Interviewer: We start from an antibody Fv against a DUF4219 domain-containing protein from the rust fungus Austropuccinia psidii.

The target is: MLEKSTETKELNIPTLDGSNYSQWHIRMKIHLQSKDLLDVCEKPLSEDANTTAASKWKKASHEAINIIISRISDRVFLEVVNPTTTEKADLLWSKIKNQYASV

The starting design is: VH: QVQLVQSGAEVKKPGASVKLSCKASGFPRKNYFISWVRQAPGQGLEWMGEIFLLFKETNYAQKFQGRVTITADTSTSTAYMELSSLRSEDTAVYYCARAPFMVFGGPSFLRSGGFDSWGQGTLVTVSS VL: DIQMTQSPSSLSASVGDKVTITCHASQGIDDALAWYQQKPGKAPKPLIYAADTLESGVPSRFSGGGSGADYTLTISSLQPEDFATYYCQQYYSTPWTFGQGTKVEIK

Predicted structure:
Amino acid sequence: MLEKSTETKELNIPTLDGSNYSQWHIRMKIHLQSKDLLDVCEKPLSEDANTTAASKWKKASHEAINIIISRISDRVFLEVVNPTTTEKADLLWSKIKNQYASV
Amino acid sequence: QVQLVQSGAEVKKPGASVKLSCKASGFPRKNYFISWVRQAPGQGLEWMGEIFLLFKETNYAQKFQGRVTITADTSTSTAYMELSSLRSEDTAVYYCARAPFMVFGGPSFLRSGGFDSWGQGTLVTVSS
Amino acid sequence: DIQMTQSPSSLSASVGDKVTITCHASQGIDDALAWYQQKPGKAPKPLIYAADTLESGVPSRFSGGGSGADYTLTISSLQPEDFATYYCQQYYSTPWTFGQGTKVEIK
């Protein structure tokens, strides 16, 4: 279960609530990087990607999204989760940054 | 300690309606589904519909469309299921079950994982 | 709708036996597959999700496998408390559907 994942317990990633982006961001970034998932959060799918690369990107993107969502509050969920951000990890990651990084 | 606690047994006559409740507790967030699944005596499990607790978005099995209404009170984490025009074949144990929000390769935006918590069940008996 | 077919419908086994139950989906479901245990008069108990991942507190004698449309539940050494009915369930697309159940009985 994502919310009971040993990954989040081991890293002690706080739940993003709008007041703690910096603490959430650094721990989440380290975690995603350790799983080779940070690139799909920071870069869109290449326009040149073949079918195999697109499929691999989509699967990695979904895994990253599930990890990110496991550590956001309901209020943040309401603001950032939508049909587009549940398909593309880079869009979810950037939307969270845009909404919470300057607060 | 997570749990789902359901309302008590009901005895109804054909043609009546029943409204059951399911209160979830111990879950850290509300971004999850509550489904209703029934089991007639000696039969298997049958999914009836679901509600996403946070947005109250519903989805119903086509068999029950028009007869079932699922609602929720997000603040108390309580889901309700109302089944109308009851018949004797609606006699069953009705379970609520929780599924997390999870993104998989499925076709829908609001996707669930498997049911990771079940209520104790509510027997509804429909007899004349 | 995705139909889920379990095999066998029932089986008799002794304590210590290895038991395998299969579940066939009418299309590929990309490992969106759960297994439940149900004893008479009780709610289903979650055993496995994502085809092969054990729920918390489930004994290691339970394992899941398979991919695509064909999945298995294995109990490596059956214990007295494992006599129950087992259901598979897909959560790939609505409506969520269950197999018809496999009753595991004492021989």

How does it sit?

Designer: Structures and binding changes here are all computed, with none confirmed by measurement. Numbering runs sequentially along each chain. The heavy chain makes most of the contact. Its CDR-H1 hydrogen-bonds to target Ser70 and Asp74, while CDR-H2 covers Phe77 and Leu78 on a target helix. CDR-H3 spreads from target His62 to Glu87, and also reaches the target's N-terminus, as does light-chain Tyr49.

Interviewer: What happens with heavy-chain Phe55Leu + Pro100Asn + Val103Ile?

Designer: Phe55 rests on target Phe77 and Leu78, and Pro100 on target Met1. Val103 touches target His62, Ile65 and Thr86, and its backbone hydrogen-bonds to Asn66. Computed binding goes down. Ile103 keeps those contacts and adds packing on target Asn66, but Leu55 only grazes Leu78 and Asn100 has no steady partner. Lost nonpolar contact is a likely cause, though no substitution is isolated.

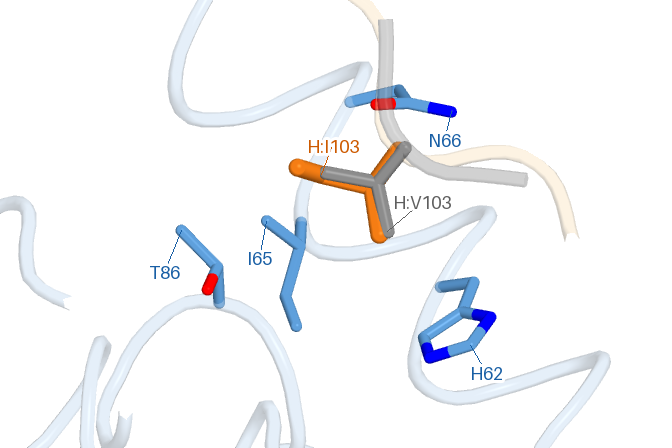
Heavy-chain Val103Ile beside target His62, Ile65, Asn66 and Thr86, with the old side chain gray, the new one orange and target residues blue. Dashes in these pictures mark polar contacts in a single prediction; the text goes by what most predictions agree on, which may be fewer bonds.

Interviewer: And heavy-chain Asn31Ile + Val103Ile + Phe109Tyr?

Designer: Asn31 touches target Phe77 and bonds through its backbone to Asp74. Val103 sits as before, and Phe109 lies over target Val81, Asn82, Pro83 and Thr86. Predicted affinity increases, and this mutant becomes the parent. Ile31 packs against target Asp74 and Phe77, Ile103 gains packing on Asn66 but leaves Ile65, and Tyr109 keeps its neighbors except Val81. Light-chain Asp30 gains a salt bridge to target Lys59. A nonpolar side chain beside the target's phenyl ring plausibly helps, but the credit belongs to the set.

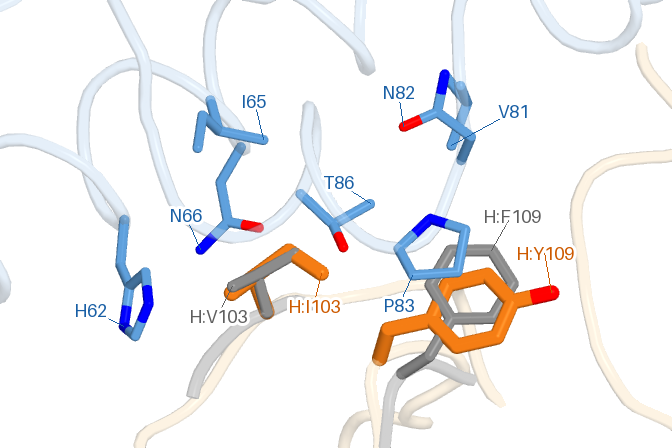
Heavy-chain Val103Ile + Phe109Tyr with target His62, Ile65, Asn66, Val81, Asn82, Pro83 and Thr86.

Interviewer: How does heavy-chain Arg29Ile + Ile31Val fare?

Designer: In the parent, Arg29 touches target Glu3 and Ser70 and hydrogen-bonds to the backbone of Ile69 and Ile72. Ile31 meets target Asp74 and Phe77. The result is a large predicted loss. Val31 keeps its neighbors and adds target Leu78, but Ile29 makes no lasting contact. The antibody shifts, breaking heavy-chain Lys30's bond to target Asp74 and Arg98's salt bridge to target Glu3. Isoleucine cannot supply arginine's hydrogen bonds, which may loosen the loop.

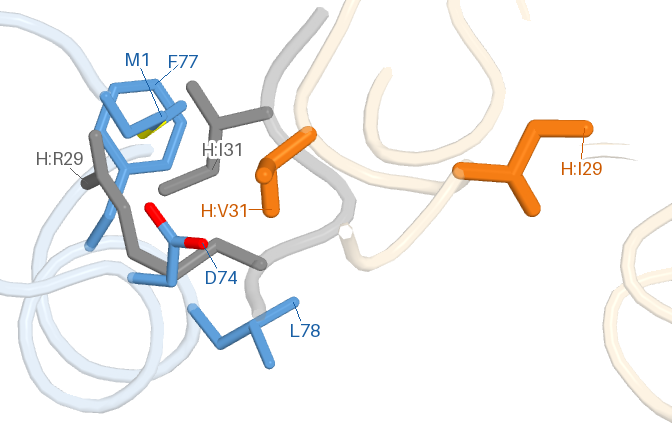
Heavy-chain Arg29Ile + Ile31Val near target Met1, Asp74, Phe77 and Leu78, with the old binder overlaid on the new pose.

Interviewer: What about light-chain Glu55Val?

Designer: This CDR-L2 glutamate has no steady contact with the target. Computed binding is essentially unchanged, so the parent stays. Val55 just brushes target Leu2, probably too lightly to matter.

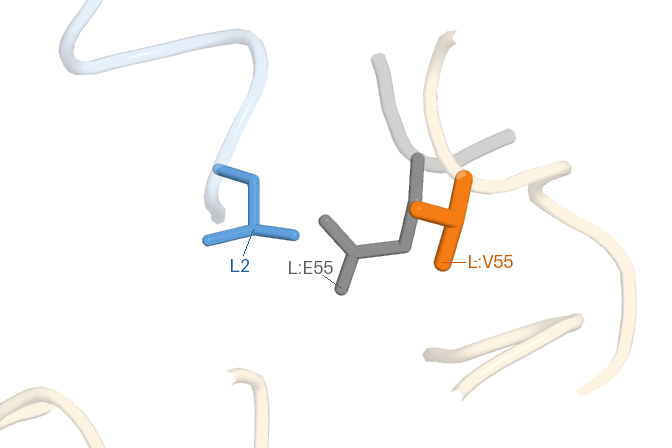
Light-chain Glu55Val beside target Leu2.

Interviewer: What does heavy-chain Phe52Leu do?

Designer: Phe52, in CDR-H2, packs against target Phe77. The substitution is predicted to diminish binding greatly. The mutant cannot be placed on the target with confidence, so its contacts are unknown. Perhaps leucine cannot replace the broad contact between aromatic rings.

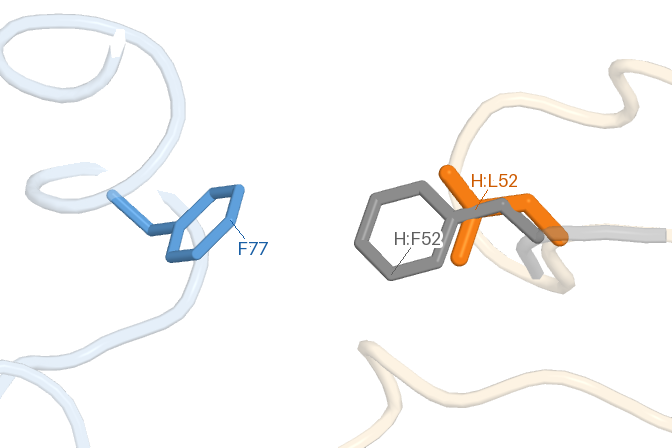
Heavy-chain Phe52Leu beside target Phe77.

Interviewer: And heavy-chain Ile31Glu + Ile103Gly?

Designer: Ile31 lies against target Asp74 and Phe77, and Ile103 against target His62, Asn66 and Thr86. Predicted affinity decreases sharply, again without a reliable pose. Glutamate could be repelled by target Asp74, while glycine removes a side chain and makes CDR-H3 more flexible. Either or both could be responsible.

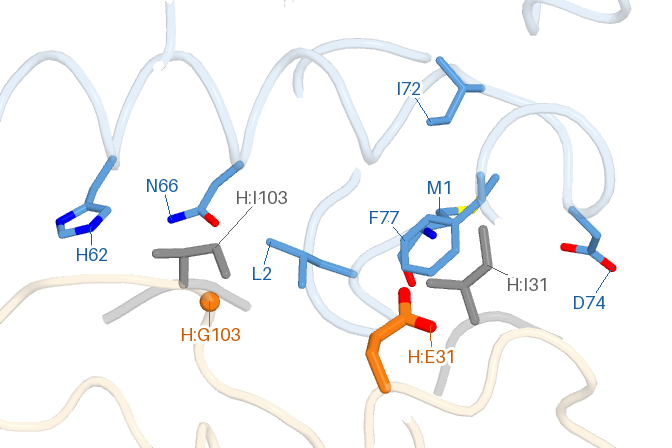
Heavy-chain Ile31Glu + Ile103Gly with target Met1, Leu2, His62, Asn66, Ile72, Asp74 and Phe77.

Interviewer: What comes of heavy-chain Phe104His?

Designer: Phe104 sits in CDR-H3 without a steady target partner. Computed binding goes up, and His104 is carried forward. It only skims target His62. Heavy-chain Arg111 gains a hydrogen bond to target Thr86, while Ile103 loses packing on target Asn66, and Tyr109 on Thr86. The smaller, more polar ring may let the loop settle differently, but the contacts do not clearly explain the gain.

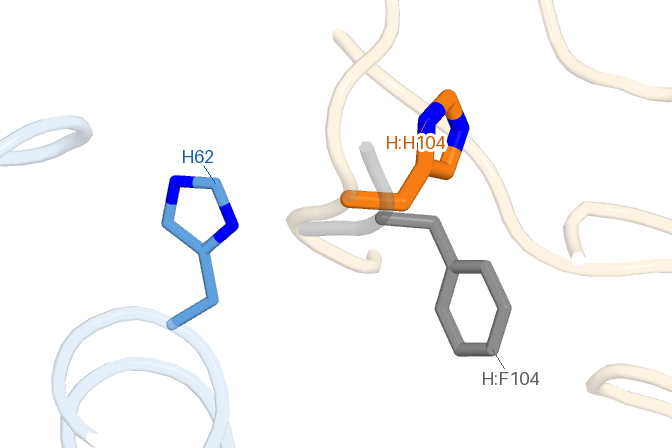
Heavy-chain Phe104His beside target His62.

Interviewer: How about heavy-chain Arg29Glu + Gly105Thr?

Designer: Arg29 now forms a salt bridge with target Glu3, alongside its contacts with Ile69, Ser70 and Ile72. Gly105 hardly reaches target His62. Computed binding goes down steeply, and the parent is kept. Glu29 moves to target Ser73 and Asp74, bonding to the latter's backbone but sitting near its negative charge. Thr105 remains marginal, and heavy-chain Arg111 loses its bond to target Thr86. Charge reversal is the likelier culprit, though threonine could also constrain CDR-H3.

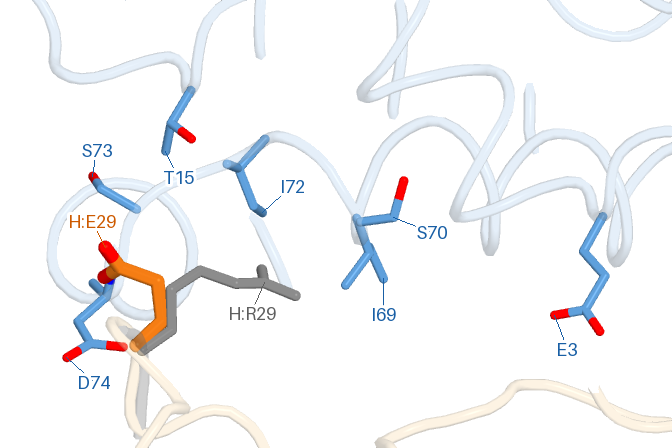
Heavy-chain Arg29Glu with target Glu3, Thr15, Ile69, Ser70, Ile72, Ser73 and Asp74.

Interviewer: What is the effect of heavy-chain Leu54Phe?

Designer: Leu54 nestles against target Asp74, Phe77 and Leu78. There is a large predicted loss. Phe54 retains target Asp74 and Leu78 but misses Phe77, suggesting that a flat ring fits this helix surface less well than a branched chain.

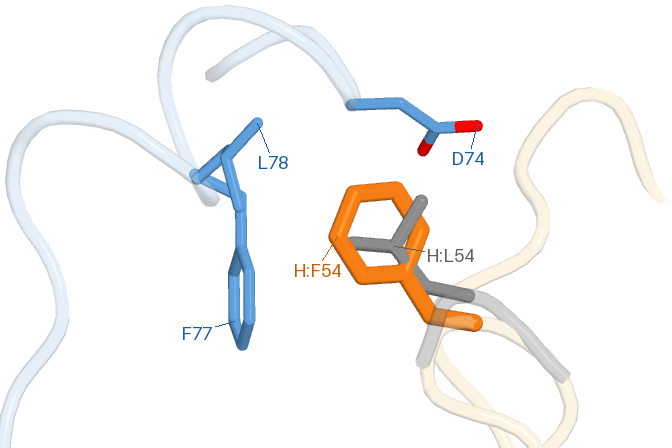
Heavy-chain Leu54Phe with target Asp74, Phe77 and Leu78.

Interviewer: And heavy-chain Leu54Trp?

Designer: It replaces the same leucine on the same patch, and predicted affinity decreases greatly. Trp54 holds only target Leu78, and heavy-chain Phe52 comes off target Phe77. Heavy-chain Arg29 gains a salt bridge to target Asp74, which evidently does not compensate. The bulky indole probably disrupts its neighbors' packing, so Leu54 stays.

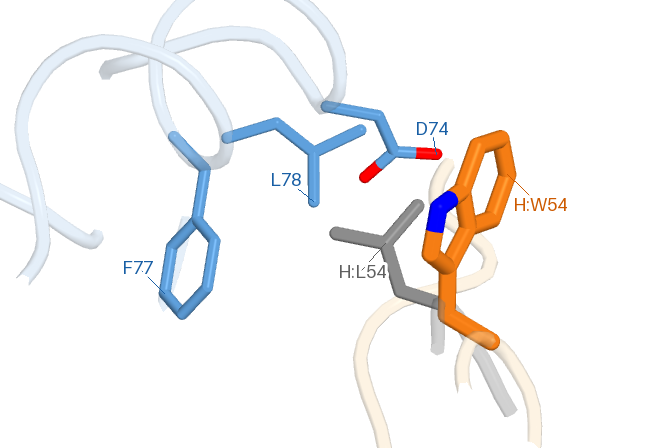
Heavy-chain Leu54Trp with target Asp74, Phe77 and Leu78.

Interviewer: What happens with heavy-chain Ile31Thr?

Designer: Ile31 is packed on target Asp74 and Phe77. Threonine is predicted to diminish binding. It keeps only Phe77, while heavy-chain Arg29 loses target Ile69 and Ser70 and lies near the like charge of target Arg71. Isoleucine's larger nonpolar side chain may both cover the helix and help position that arginine.

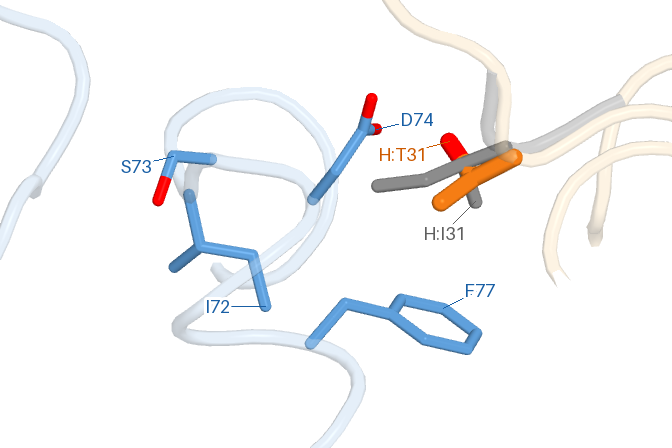
Heavy-chain Ile31Thr with target Ile72, Ser73, Asp74 and Phe77.

Interviewer: And heavy-chain Arg29Ser + Leu54Lys?

Designer: Arg29 engages target Glu3, Ile69, Ser70 and Ile72, while Leu54 covers target Asp74, Phe77 and Leu78. Computed binding goes down as the pose moves. Ser29 hydrogen-bonds to target Asp74 instead, Lys54 scarcely meets Leu78, and heavy-chain Phe52 leaves target Phe77. Serine probably lacks the reach and lysine the nonpolar shape, but their effects cannot be separated.

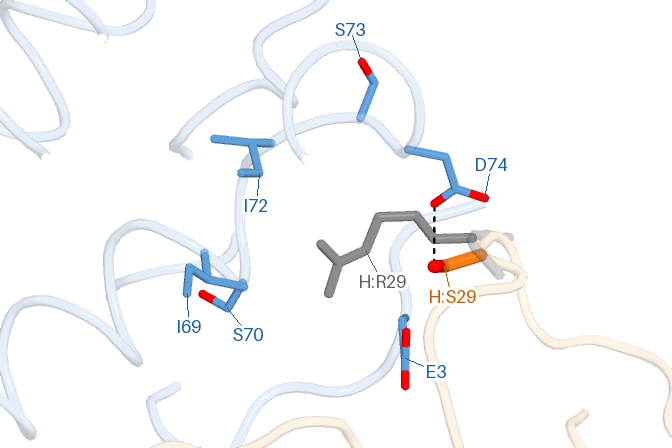
Heavy-chain Arg29Ser with target Glu3, Ile69, Ser70, Ile72, Ser73 and Asp74.

Interviewer: How does heavy-chain Phe55Tyr + Ser108Gln turn out?

Designer: Phe55 covers target Phe77 and Leu78, while Ser108, in CDR-H3, has no steady contact. The pair is predicted to boost binding and becomes the new parent. Tyr55 preserves the aromatic packing, Gln108 stays off the target, and heavy-chain Tyr109 regains target Thr86. A subtle loop adjustment is possible, but these contacts do not show which substitution helps.

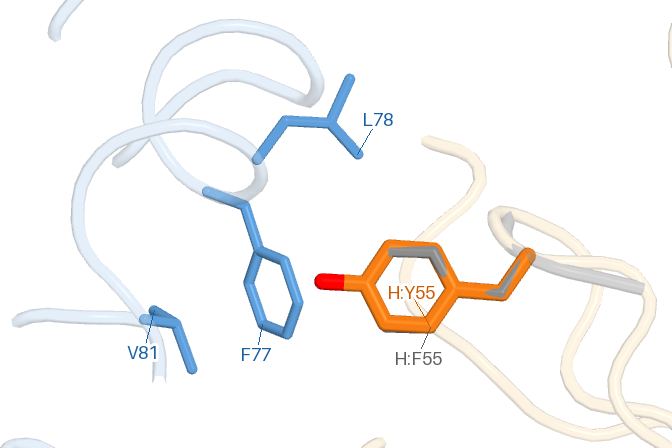
Heavy-chain Phe55Tyr with target Phe77, Leu78 and Val81.

Interviewer: What about heavy-chain Ile103Tyr + Tyr109His, together with light-chain Ser56Ile?

Designer: Ile103 touches target His62 and Thr86 and keeps its backbone bond to Asn66. Tyr109 hydrogen-bonds to the backbone of target Val81 and lies on Asn82, Pro83 and Thr86. Light-chain Ser56 has no regular partner. This mutant gives a predicted loss. Tyr103 adds packing on target Ile65 and hydrogen bonds to Thr86 and Glu87, but the pose shifts. Neither His109 nor light-chain Ile56 holds the target, and heavy-chain Arg111 loses its bond to target Thr86. New contacts at one position seem not to repay those lost nearby.

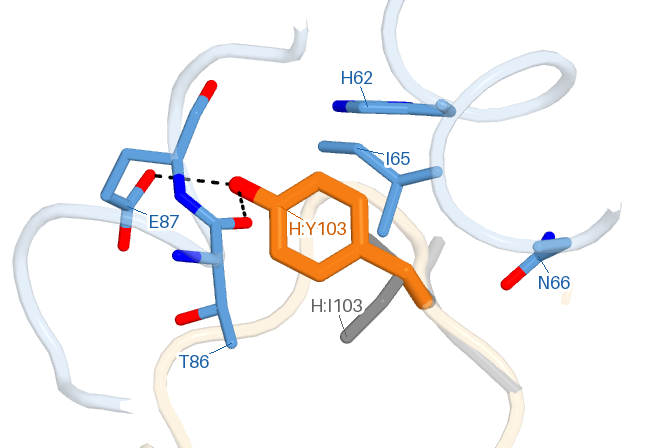
Heavy-chain Ile103Tyr with target His62, Ile65, Asn66, Thr86 and Glu87.

Interviewer: And light-chain Asp31Tyr?

Designer: Asp31, in CDR-L1, makes no consistent target contact. Predicted affinity stays about level, and the parent is retained. Tyr31 only grazes target Lys59, presumably burying little surface.

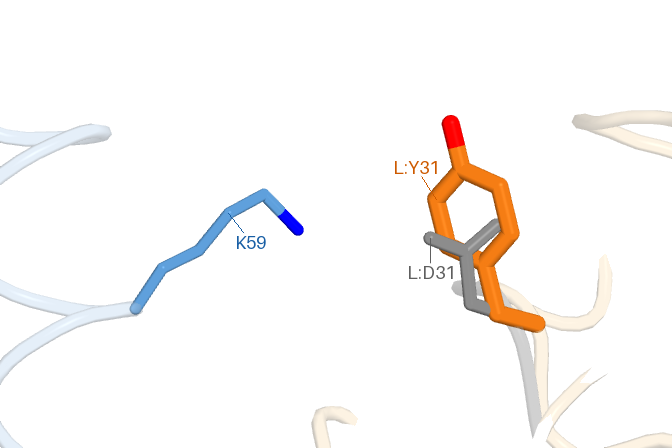
Light-chain Asp31Tyr beside target Lys59.

Interviewer: What does light-chain Tyr49Phe + Ser56Asn do?

Designer: Tyr49, a framework residue, now just brushes target Lys4, and Ser56 has no steady contact. Computed binding hardly moves, so neither substitution is kept. Phe49 loses that faint touch and Asn56 picks it up, suggesting that this edge contributes little.

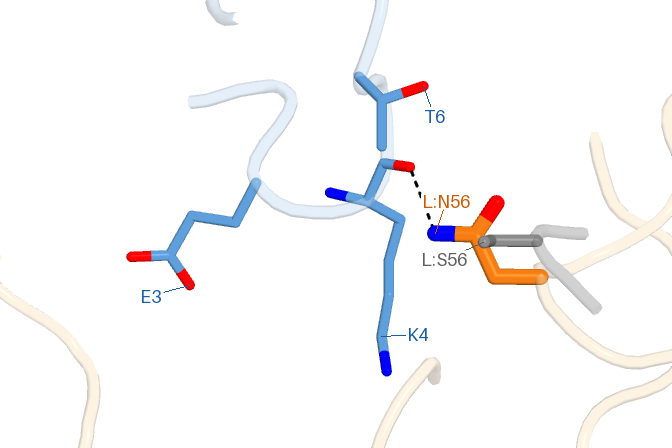
Light-chain Ser56Asn with target Glu3, Lys4 and Thr6.

Interviewer: Which design comes out best overall?

Designer: The one carrying heavy-chain Asn31Ile + Phe55Tyr + Val103Ile + Phe104His + Ser108Gln + Phe109Tyr. It shows a large predicted gain over the start, with a confidently modelled interface.

Its sequence is: VH: QVQLVQSGAEVKKPGASVKLSCKASGFPRKIYFISWVRQAPGQGLEWMGEIFLLYKETNYAQKFQGRVTITADTSTSTAYMELSSLRSEDTAVYYCARAPFMIHGGPQYLRSGGFDSWGQGTLVTVSS VL: DIQMTQSPSSLSASVGDKVTITCHASQGIDDALAWYQQKPGKAPKPLIYAADTLESGVPSRFSGGGSGADYTLTISSLQPEDFATYYCQQYYSTPWTFGQGTKVEIK

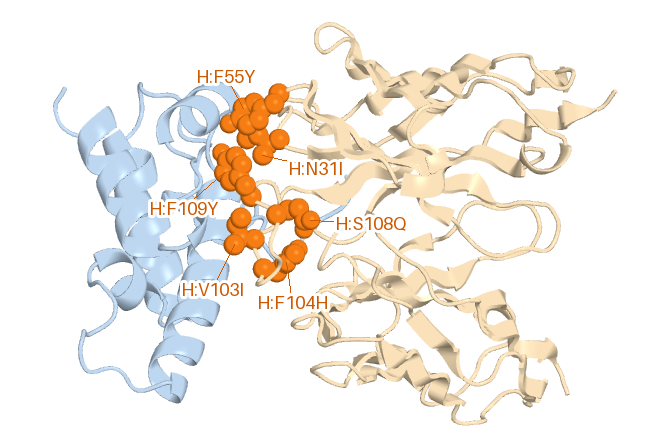
The whole final complex, with the target pale blue, the binder pale orange and side chains that differ from the start as orange spheres.

Interviewer: What does this target want from a binder?

Designer: The predictions favor close nonpolar packing around target Phe77, supplied by heavy-chain Ile31, Phe52, Leu54, Tyr55 and Phe101. Single substitutions support isoleucine over threonine at 31, phenylalanine over leucine at 52, and leucine over larger aromatics at 54. A ring at 55 keeps target Phe77 and Leu78 covered.

They also favor polar anchors around that patch. Heavy-chain Arg29 reaches the target backbone at Ile69 and Ile72, and every mutant replacing it loses predicted affinity, although each carries another substitution. The backbones of heavy-chain Lys30 and Ile103 bond to target Asp74 and Asn66, respectively. Heavy-chain Tyr109 spans target Val81 to Pro83 and Thr86, and histidine is preferred to phenylalanine at heavy-chain 104. Salt bridges join heavy-chain Arg111 to target Glu87, heavy-chain Asp116 to target Lys4, and light-chain Asp30 to target Lys59.

The light-chain substitutions at 31, 49, 55 and 56 offer no evident benefit. The predictions argue against acidic side chains near target Asp74, extra bulk at heavy-chain 54, and anything that uncovers target Phe77.